# Editing an antibody Fv against a FinO-like protein

The target is the fertility inhibition FinO-like protein from Cyanobacteriota.

Target sequence: MQAKSEITLKFSGELPTATPAANKKVEVSLTDQNGIVFTALINAKSWRKAETNTSEFGDWAGAISGKLGQRTDNGFEVVDAGIQIFQKKAKESKPEEGTAVAEAGAAS

Starting Fv, each chain numbered sequentially: VH: QVQLQQSAAELARPGASVKMSCKASGYKFTILEMHWVKQRPGQGLEWIGYIDIYFDETEYNQNFKDKTTLTADKSSSTAYMQLNSLTSEDSAVYYCARGSADEVLDYWGQGTLVTVSA VL: DIVLTQSPASLAVSLGQRATISCRASESLSDSDGNKLNWFQQTPGQPPKLLIYGASNLQSGVPARFSGSGSGTDFSLNIHPMEEDDTAMYFCQQSLKTPLTFGGGTKLEIK

The predicted pose of the binder on its target:
């Protein structure tokens, strides 16, 4: 039996480190809470949309998702990777839901 | 708010060069393209080219390749266009326009008028 | 280069009526991401202003009386109801291939 490995890397506050790469791609790097470094190639168009959204939204949360790829020295590649930026809604005035559950829980 | 502020009108003689600026604010200058468009009085709009600041690439309309040079200064969020070997045909308003992530010219500067006269 | 042919060159429309401007491309403007045809408005002394992108998507801040339609080589801009502020030049523009090209423009006036 072979397991399917999918990964979602959540972040907020600032975008991951990014550098231009070949073929109109952007290489993005994230380190998780365990010190594991994930690298992904994101289409430049998707990256530019993410950059634009973070500069134009107020509060936001982000995610990079894809399939777990090859091991690297300090972690893994993420293949078929995409990025999304979500605009956070105004805080609800509801005290009984006193903790916002897990909308953007990953540290970046 | 996204804003593109262009430099003042230029008056030049034939054969001279002018260099105009387009200062961007309200977005991250380095992640998008800056395009340039020419409009002569009573004429339509003509695309000159762009500079892709993120990938450090330029592309020119063939009609302008020997006429123009596009540059940018990341630290001042300013794009520049230089016009060389001016003739009366270069008298026009020149616009900078931001290329969005969807490659659409969504925000424009107010234009820089260039007048070439002897 | 992709040639865009607008029609009519000039159009006069009564307040409250419908104005329709056509743009025909010399080759298809469609790819896997949609139709790469945009519409701009320009009033005298002002830069062009984006109205419609991707043939039919309304730019933020543009009134809903503006709409776009079409695909392939044939596109239209509709304005209904016609308002006094809509007196301007209108340009179609393709973003499928460089060099980016514009239509010759349509002058729209109140009748």
């Amino acid at each position: 039996m072979q397991a399917k490995s999918e990964i979602t890397l959540k972040f907020s506050g600032e975008l991951p480190t990014a550098t231009p790469a070949a073929n109109k791609k952007v290489e993005v790097s994230l380190t998780d809470q365990n010190g594991i470094v994930f690298t992904a190639l994101i289409n430049a168009k998707s990256w530019r949309k993410a950059e634009t959204n973070t500069s134009e939204f107020g509060d936001w949360a982000g995610a990079i998702s894809g399939k777990l790829g090859q091991r690297t020295d300090n972690g893994f590649e993420v293949v078929d990777a995409g990025i999304q930026i979500f605009q956070k809604k105004a805080k609800e005035s509801k005290p009984e839901e006193g903790t916002a559950v897990a909308e953007a829980g990953a540290a970046s | 708010q996204v804003q593109l502020q262009q430099s003042a009108a230029e008056l030049a003689r034939p054969g001279a060069s002018v260099k105009m600026s387009c200062k961007a604010s309200g977005y991250k200058f380095t992640i998008l393209e800056m395009h340039w468009v020419k409009q002569r009085p009573g004429q339509g709009l003509e695309w000159i080219g762009y500079i892709d600041i993120y990938f450090d690439e330029t592309e020119y309309n063939q009609n302008f390749k020997d006429k123009t040079t596009l540059t940018a200064d990341k630290s001042s969020s300013t794009a520049y266009m230089q016009l060389n070997s001016l003739t009366s045909e270069d008298s026009a308003v020149y616009y900078c326009a931001r290329g969005s992530a969807d490659e659409v010219l969504d925000y424009w500067g107010q234009g820089t008028l260039v007048t070439v006269s002897a | 280069d992709i040639v865009l042919t607008q029609s009519p060159a000039s159009l006069a429309v009564s307040l409250g009526q419908r104005a329709t401007i056509s743009c025909r491309a010399s080759e298809s403007l469609s790819d896997s991401d949609g139709n790469k045809l945009n519409w701009f408005q320009q009033t005298p002394g002002q830069p062009p202003k984006l109205l419609i992108y991707g043939a039919s998507n309304l730019q933020s801040g543009v009134p809903a009386r503006f709409s776009g339609s079409g695909s392939g080589t044939d596109f239209s801009l509709n304005i209904h109801p016609m308002e006094e502020d809509d007196t301007a030049m209108y340009f179609c523009q393709q973003s499928l291939k460089t060099p980016l090209t514009f239509g010759g423009g349509t002058k729209l006036e109140i009748k």

Every structure and every change in binding described here comes from computation, not measurement.

1. What happens on changing heavy-chain tyrosine 54 to leucine and alanine 101 to proline? Result: Predicted affinity increases, and this mutant becomes the working design. Leu54 keeps tyrosine's contact with target Val26 but loses Pro20. Pro101, in CDR-H3, lies against target Arg48 and Lys49 as alanine did, and may stiffen its loop. Heavy-chain Ile31 also gains contact with target Trp47 and Arg48.

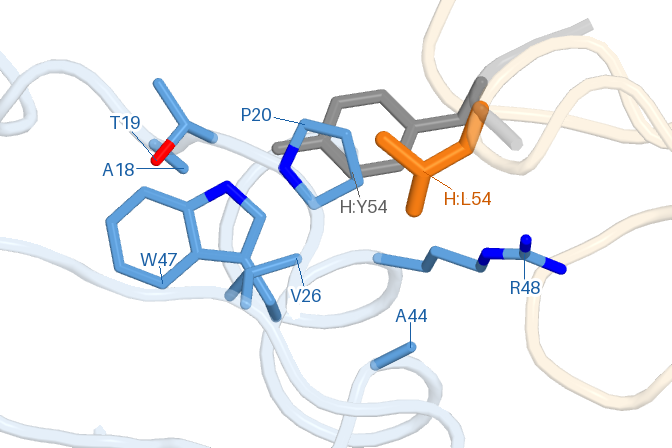
Heavy-chain tyrosine 54 (gray) to leucine (orange), with target residues including Pro20 and Val26 in blue. Each close-up shows one of several predicted models, with close polar atoms joined by dashes; a bond that most other predictions lack is treated as absent in the text.

2. How does a mutant fare with heavy-chain aspartate 52 to tryptophan and aspartate 102 to asparagine? Result: It is strongly disfavored by the calculation, and the working design stands. The aspartates form salt bridges with target Arg48 and Lys49, respectively. The mutant cannot be placed reliably on the target, plausibly because both charges are gone.

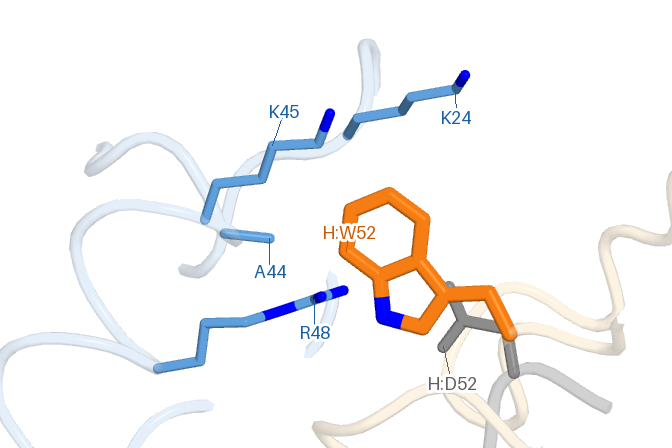
Heavy-chain aspartate 52 to tryptophan, near target Lys24 and Arg48.

3. What about heavy-chain leucine 54 to histidine with light-chain aspartate 33 to valine? Result: Predicted affinity decreases sharply, and neither edit is kept. Leu54 touches target Val26, while light-chain Asp33 pairs with target Lys45. The mutant's binding geometry is uncertain, and either the added polarity or the lost charge could be responsible.

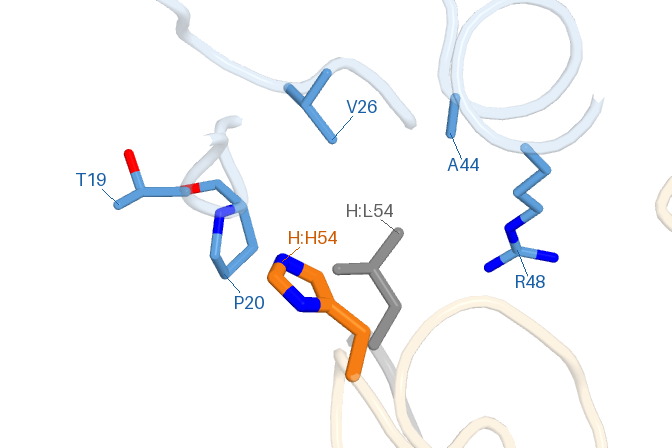
Heavy-chain leucine 54 to histidine, overlaid on the earlier pose near target Pro20 and Val26.

4. What follows from heavy-chain leucine 54 to valine and proline 101 to tyrosine? Result: The pair comes out far behind in the prediction and is dropped. No dependable complex emerges. Valine may fall short of target Val26, and tyrosine may be too large for proline's place against target Arg48 and Lys49.

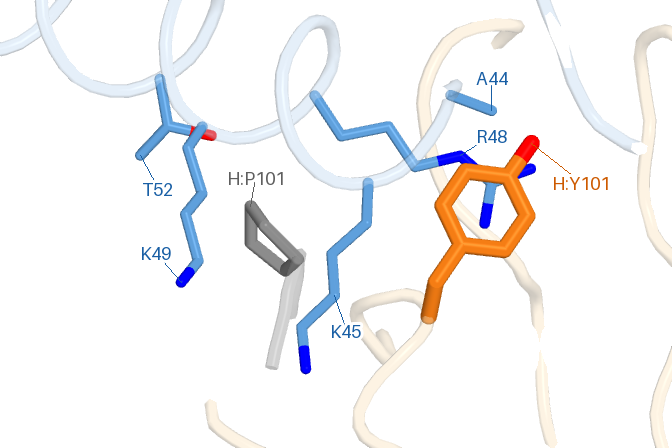
Heavy-chain proline 101 to tyrosine, overlaid on the earlier pose near target Arg48 and Lys49.

5. How do heavy-chain leucine 54 to asparagine and phenylalanine 55 to valine affect binding? Result: They are expected to reduce affinity greatly and are discarded. In the working design, these CDR-H2 residues cover target Pro20, Lys24, Lys25, Val26 and Ala44. The mutant has no clear placement, perhaps because it offers this patch much less nonpolar surface.

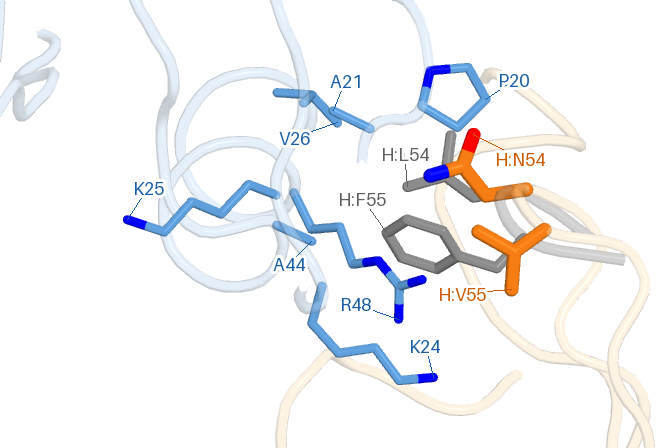
Heavy-chain leucine 54 to asparagine and phenylalanine 55 to valine, overlaid on the earlier pose near target Pro20 and Val26.

6. What does heavy-chain isoleucine 31 to leucine do alone? Result: It is predicted to be harmless but no improvement, so it is not adopted. This CDR-H1 residue loses target Trp47 but keeps its packing against Arg48 and Glu51 and its backbone hydrogen bond to Arg48. The two isomers seem to serve about equally.

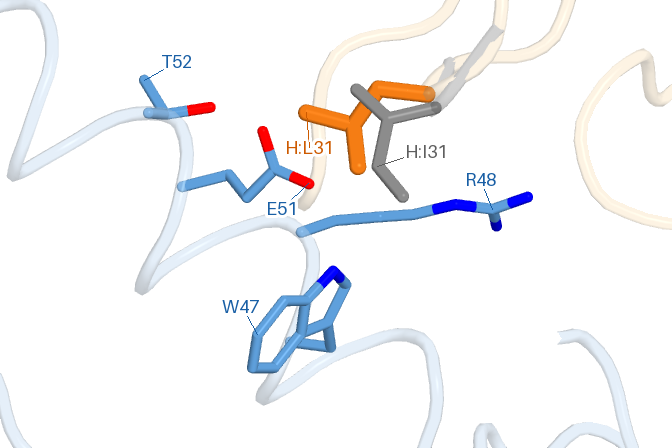
Heavy-chain isoleucine 31 to leucine, beside target Trp47, Arg48 and Glu51.

7. What is the effect of heavy-chain leucine 32 to isoleucine with aspartate 102 to asparagine? Result: The calculation strongly disfavors the pair, which is set aside. Leu32 rests on target Arg48 and Asp102 pairs with target Lys49, but the mutant's contacts are unresolved. Asparagine keeps aspartate's shape without its charge, a plausible cost, though altered branching at 32 could also matter.

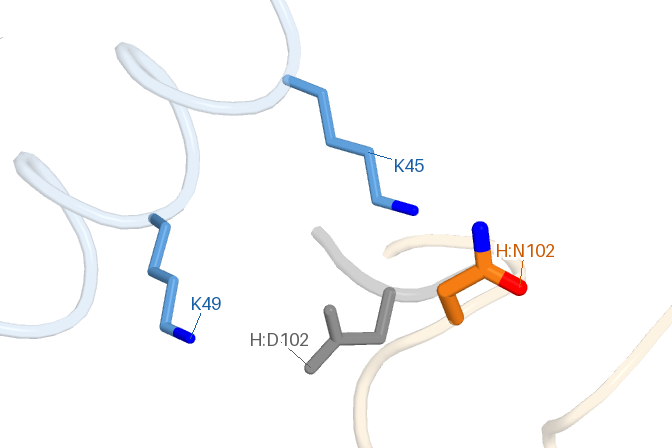
Heavy-chain aspartate 102 to asparagine, with target Lys45 and Lys49.

8. How does heavy-chain isoleucine 31 to histidine fare alongside light-chain aspartate 33 to glutamate? Result: The edits are predicted to be very harmful and are dropped. No trustworthy arrangement is found. Histidine may fit poorly against target Trp47, Arg48 and Glu51, or the longer glutamate may misalign the salt bridge to target Lys45.

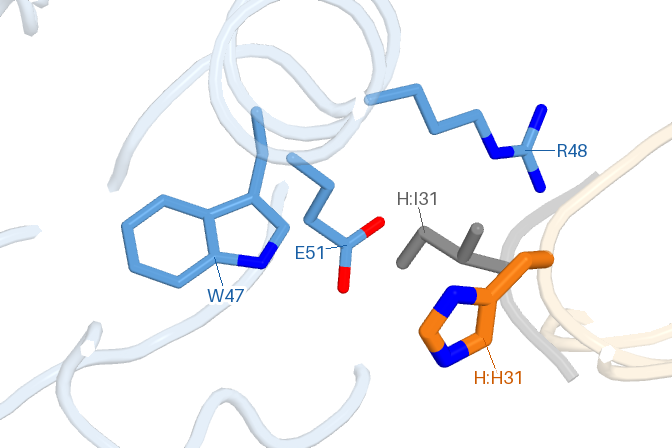
Heavy-chain isoleucine 31 to histidine, beside target Trp47, Arg48 and Glu51.

9. What comes of heavy-chain aspartate 102 to valine by itself? Result: Predicted affinity decreases, so aspartate stays. The salt bridge to target Lys49 disappears, and valine finds no lasting contact. Light-chain Lys36 no longer sits near the like-charged target Lys45, but that relief apparently does not repay the loss.

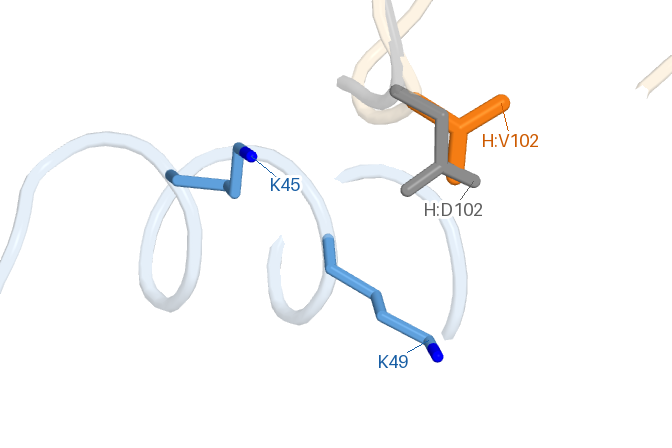
Heavy-chain aspartate 102 to valine, with target Lys45 and Lys49.

10. What about heavy-chain isoleucine 31 to tyrosine and aspartate 102 to tryptophan? Result: This mutant falls far behind in the prediction and is discarded. Its position on the target is uncertain. It gives up the charge that pairs with target Lys49, and its large rings may crowd the target helix bearing Arg48 and Glu51.

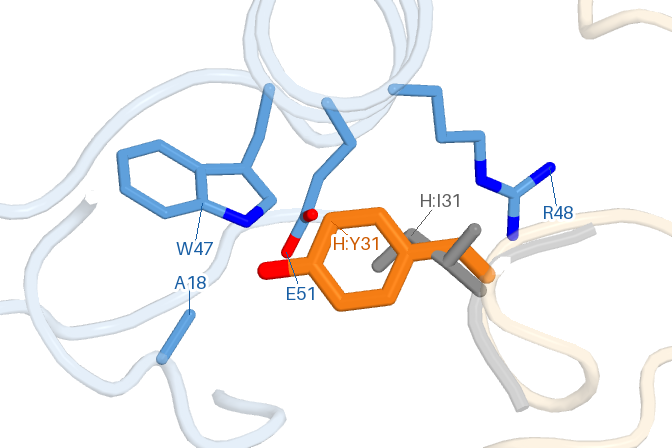
Heavy-chain isoleucine 31 to tyrosine, overlaid on the earlier pose near target Trp47, Arg48 and Glu51.

11. What happens with heavy-chain glutamate 57 to aspartate and aspartate 102 to leucine? Result: Predicted affinity decreases greatly, and neither is retained. Asp57 still reaches target Lys24, whereas Leu102 loses the bridge to target Lys49 and makes no stable contact. Heavy-chain Pro101 gains target Thr52. The lost bridge probably contributes, though shortening residue 57 may too.

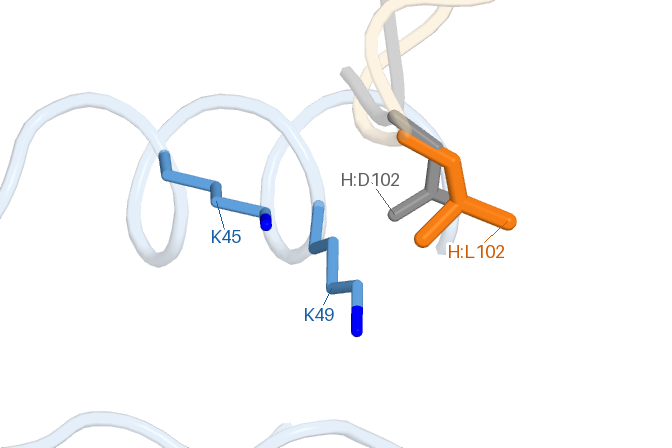
Heavy-chain aspartate 102 to leucine, with target Lys45 and Lys49.

12. What does reverting heavy-chain leucine 54 to tyrosine do? Result: It comes out about level in the prediction, and leucine stays. Tyrosine regains target Pro20, and heavy-chain Phe55 and Asp102 pick up target Arg48 and Lys45, respectively. Heavy-chain Ile31 loses its packing against target Trp47 and Arg48. Since this mutant differs from the start only by Pro101, proline probably explains the first mutant's gain.

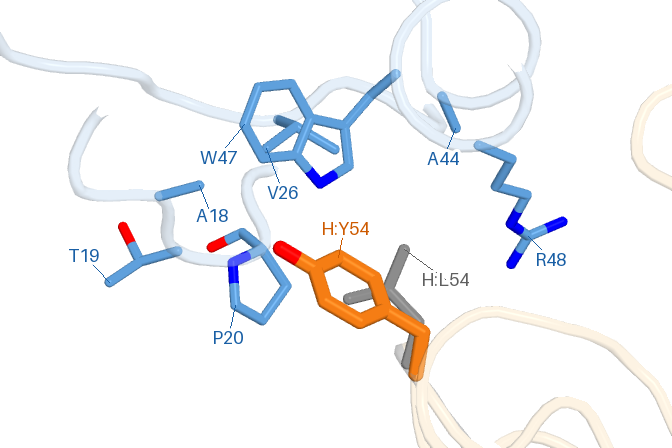
Heavy-chain leucine 54 to tyrosine, near target Pro20 and Val26.

13. How do heavy-chain isoleucine 31 to glutamine and glutamate 57 to tyrosine perform? Result: They are heavily disfavored by the calculation and left out. No convincing complex forms. Glutamine puts a polar group where isoleucine meets the target helix, and tyrosine cannot replace the salt bridge to target Lys24. Either could be costly.

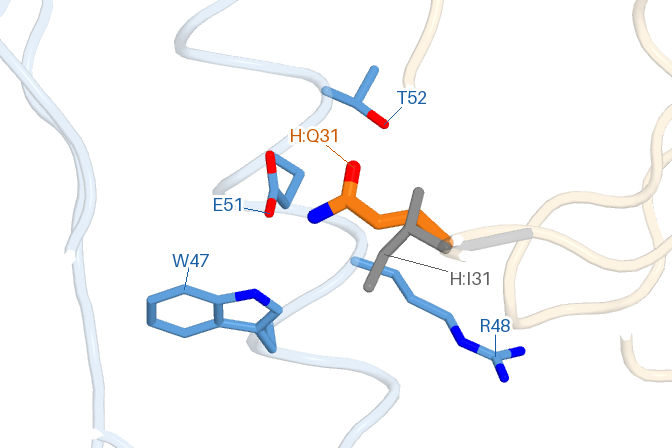
Heavy-chain isoleucine 31 to glutamine, overlaid on the earlier pose near target Trp47, Arg48 and Glu51.

14. What follows from heavy-chain leucine 54 to isoleucine and aspartate 102 to threonine? Result: The pair is expected to reduce affinity sharply and is dropped. The new contacts cannot be assigned. Threonine lacks the charge to pair with target Lys49, like every replacement tried at 102, while isoleucine's effect beside target Val26 cannot be separated out.

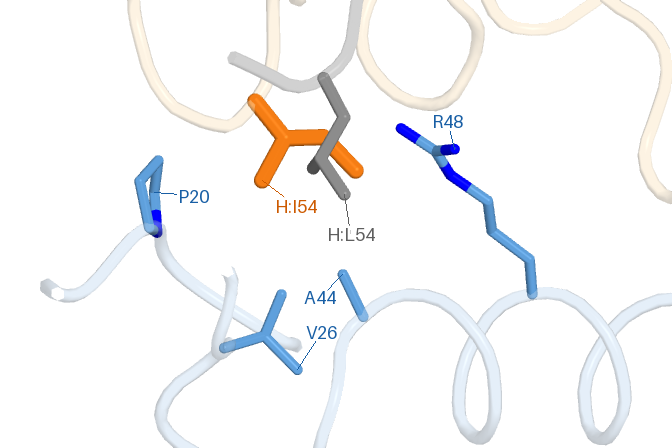
Heavy-chain leucine 54 to isoleucine, near target Pro20 and Val26.

15. What does heavy-chain proline 101 to isoleucine do alone? Result: It is predicted to be very harmful, so proline remains. The Fv no longer settles into a reliable position. Alanine and proline both fit against target Arg48 and Lys49, while the isoleucine and tyrosine mutants fare badly, suggesting that space here is tight.

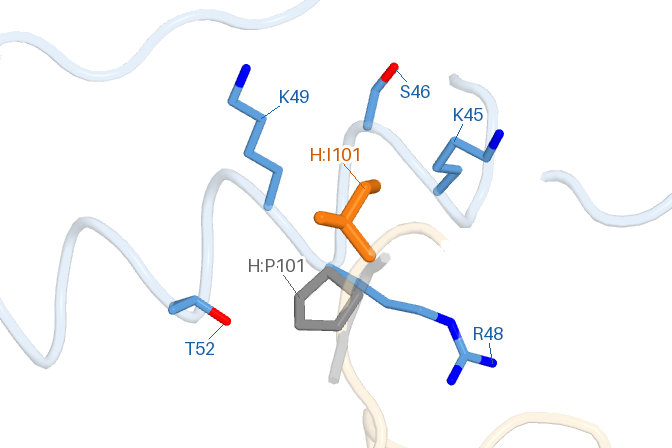
Heavy-chain proline 101 to isoleucine, beside target Arg48, Lys49 and Thr52.

16. What is the effect of heavy-chain isoleucine 53 to leucine? Result: The edit is favored by the calculation and joins the working design. Neither side chain touches the target consistently. Neighboring heavy-chain Leu54 gains contact with target Arg48, while heavy-chain Ile31 loses target Trp47. CDR-H2 may shift a little, but the contacts do not clearly explain the gain.

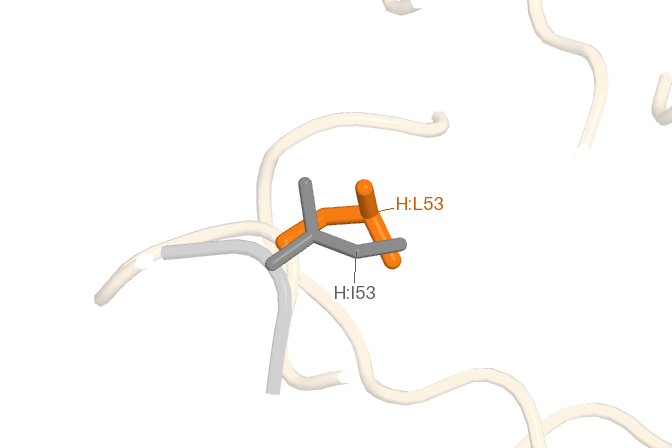
Heavy-chain isoleucine 53 to leucine, with no target residue near enough to show.

17. How does heavy-chain aspartate 52 to glycine fare? Result: Predicted affinity decreases steeply, and aspartate is retained. Glycine loses the salt bridge to target Arg48 and makes no contact in its place. This single edit suggests that the charge pair is important, although glycine may also loosen the loop.

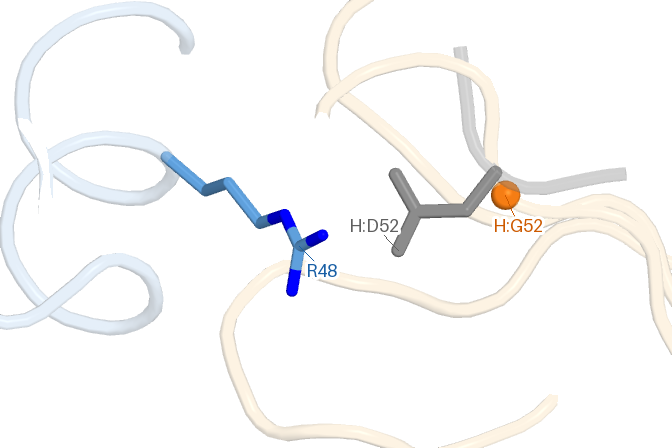
Heavy-chain aspartate 52 to glycine, with target Arg48.

18. What comes of heavy-chain isoleucine 31 to leucine with glycine 99 to leucine? Result: The pair is expected to enhance affinity, and both are kept. Leu31 preserves the backbone hydrogen bond to target Arg48 and the Glu51 contact, and now packs against Arg48, which heavy-chain Leu54 releases. Like glycine, Leu99 has no persistent target contact, but heavy-chain Pro101 now reaches target Thr52 and heavy-chain Glu103 forms a salt bridge with target Lys45. Leu99 may reshape CDR-H3, though it is never tested alone.

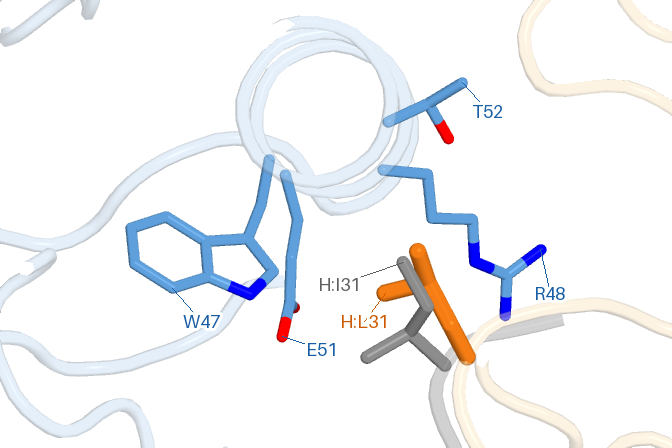
Heavy-chain isoleucine 31 to leucine, beside target Arg48, Glu51 and Thr52.

The best design overall is mutant 18: VH: QVQLQQSAAELARPGASVKMSCKASGYKFTLLEMHWVKQRPGQGLEWIGYIDLLFDETEYNQNFKDKTTLTADKSSSTAYMQLNSLTSEDSAVYYCARLSPDEVLDYWGQGTLVTVSA VL: DIVLTQSPASLAVSLGQRATISCRASESLSDSDGNKLNWFQQTPGQPPKLLIYGASNLQSGVPARFSGSGSGTDFSLNIHPMEEDDTAMYFCQQSLKTPLTFGGGTKLEIK

It carries five heavy-chain edits: isoleucine 31, isoleucine 53, tyrosine 54 and glycine 99 each to leucine, and alanine 101 to proline. It comes out far ahead of the start in the prediction, with moderate confidence in the modelled interface.

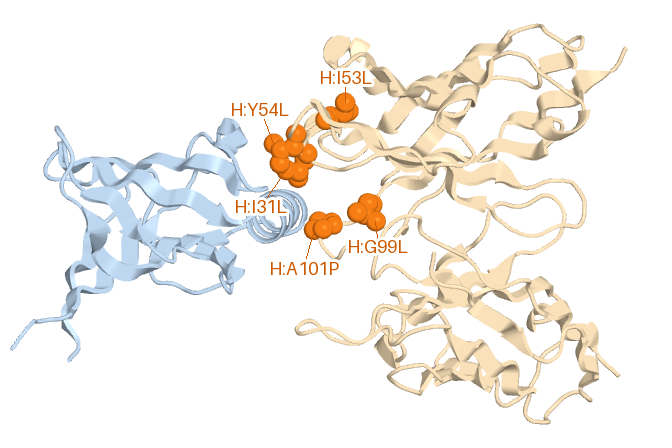
The final complex, with the target pale blue, the Fv pale orange and the changed side chains as orange spheres.

Against this target, the predictions favor acidic side chains facing its lysines and arginine. The best evidence is for heavy-chain Asp52, paired with target Arg48 and Lys24, and heavy-chain Asp102, paired with target Lys49. Other modelled salt bridges are not tested in isolation: heavy-chain Glu33, Glu57 and Lys28 meet target Arg48, Lys24 and Glu51, respectively, while heavy-chain Glu103 and light-chain Asp33 share target Lys45.

Around these charges, the predictions favor closely fitted nonpolar residues on the heavy chain: compact proline at 101, leucine or isoleucine at 31, and leucine or tyrosine at 54. The best design also retains Leu32 against target Arg48 and Phe55 over target Pro20 and Ala44, while its Leu53 and Leu99 may help indirectly through loop shape. The predictions argue most clearly against removing the charge at heavy-chain 52 or 102, or putting a bulky side chain at 101.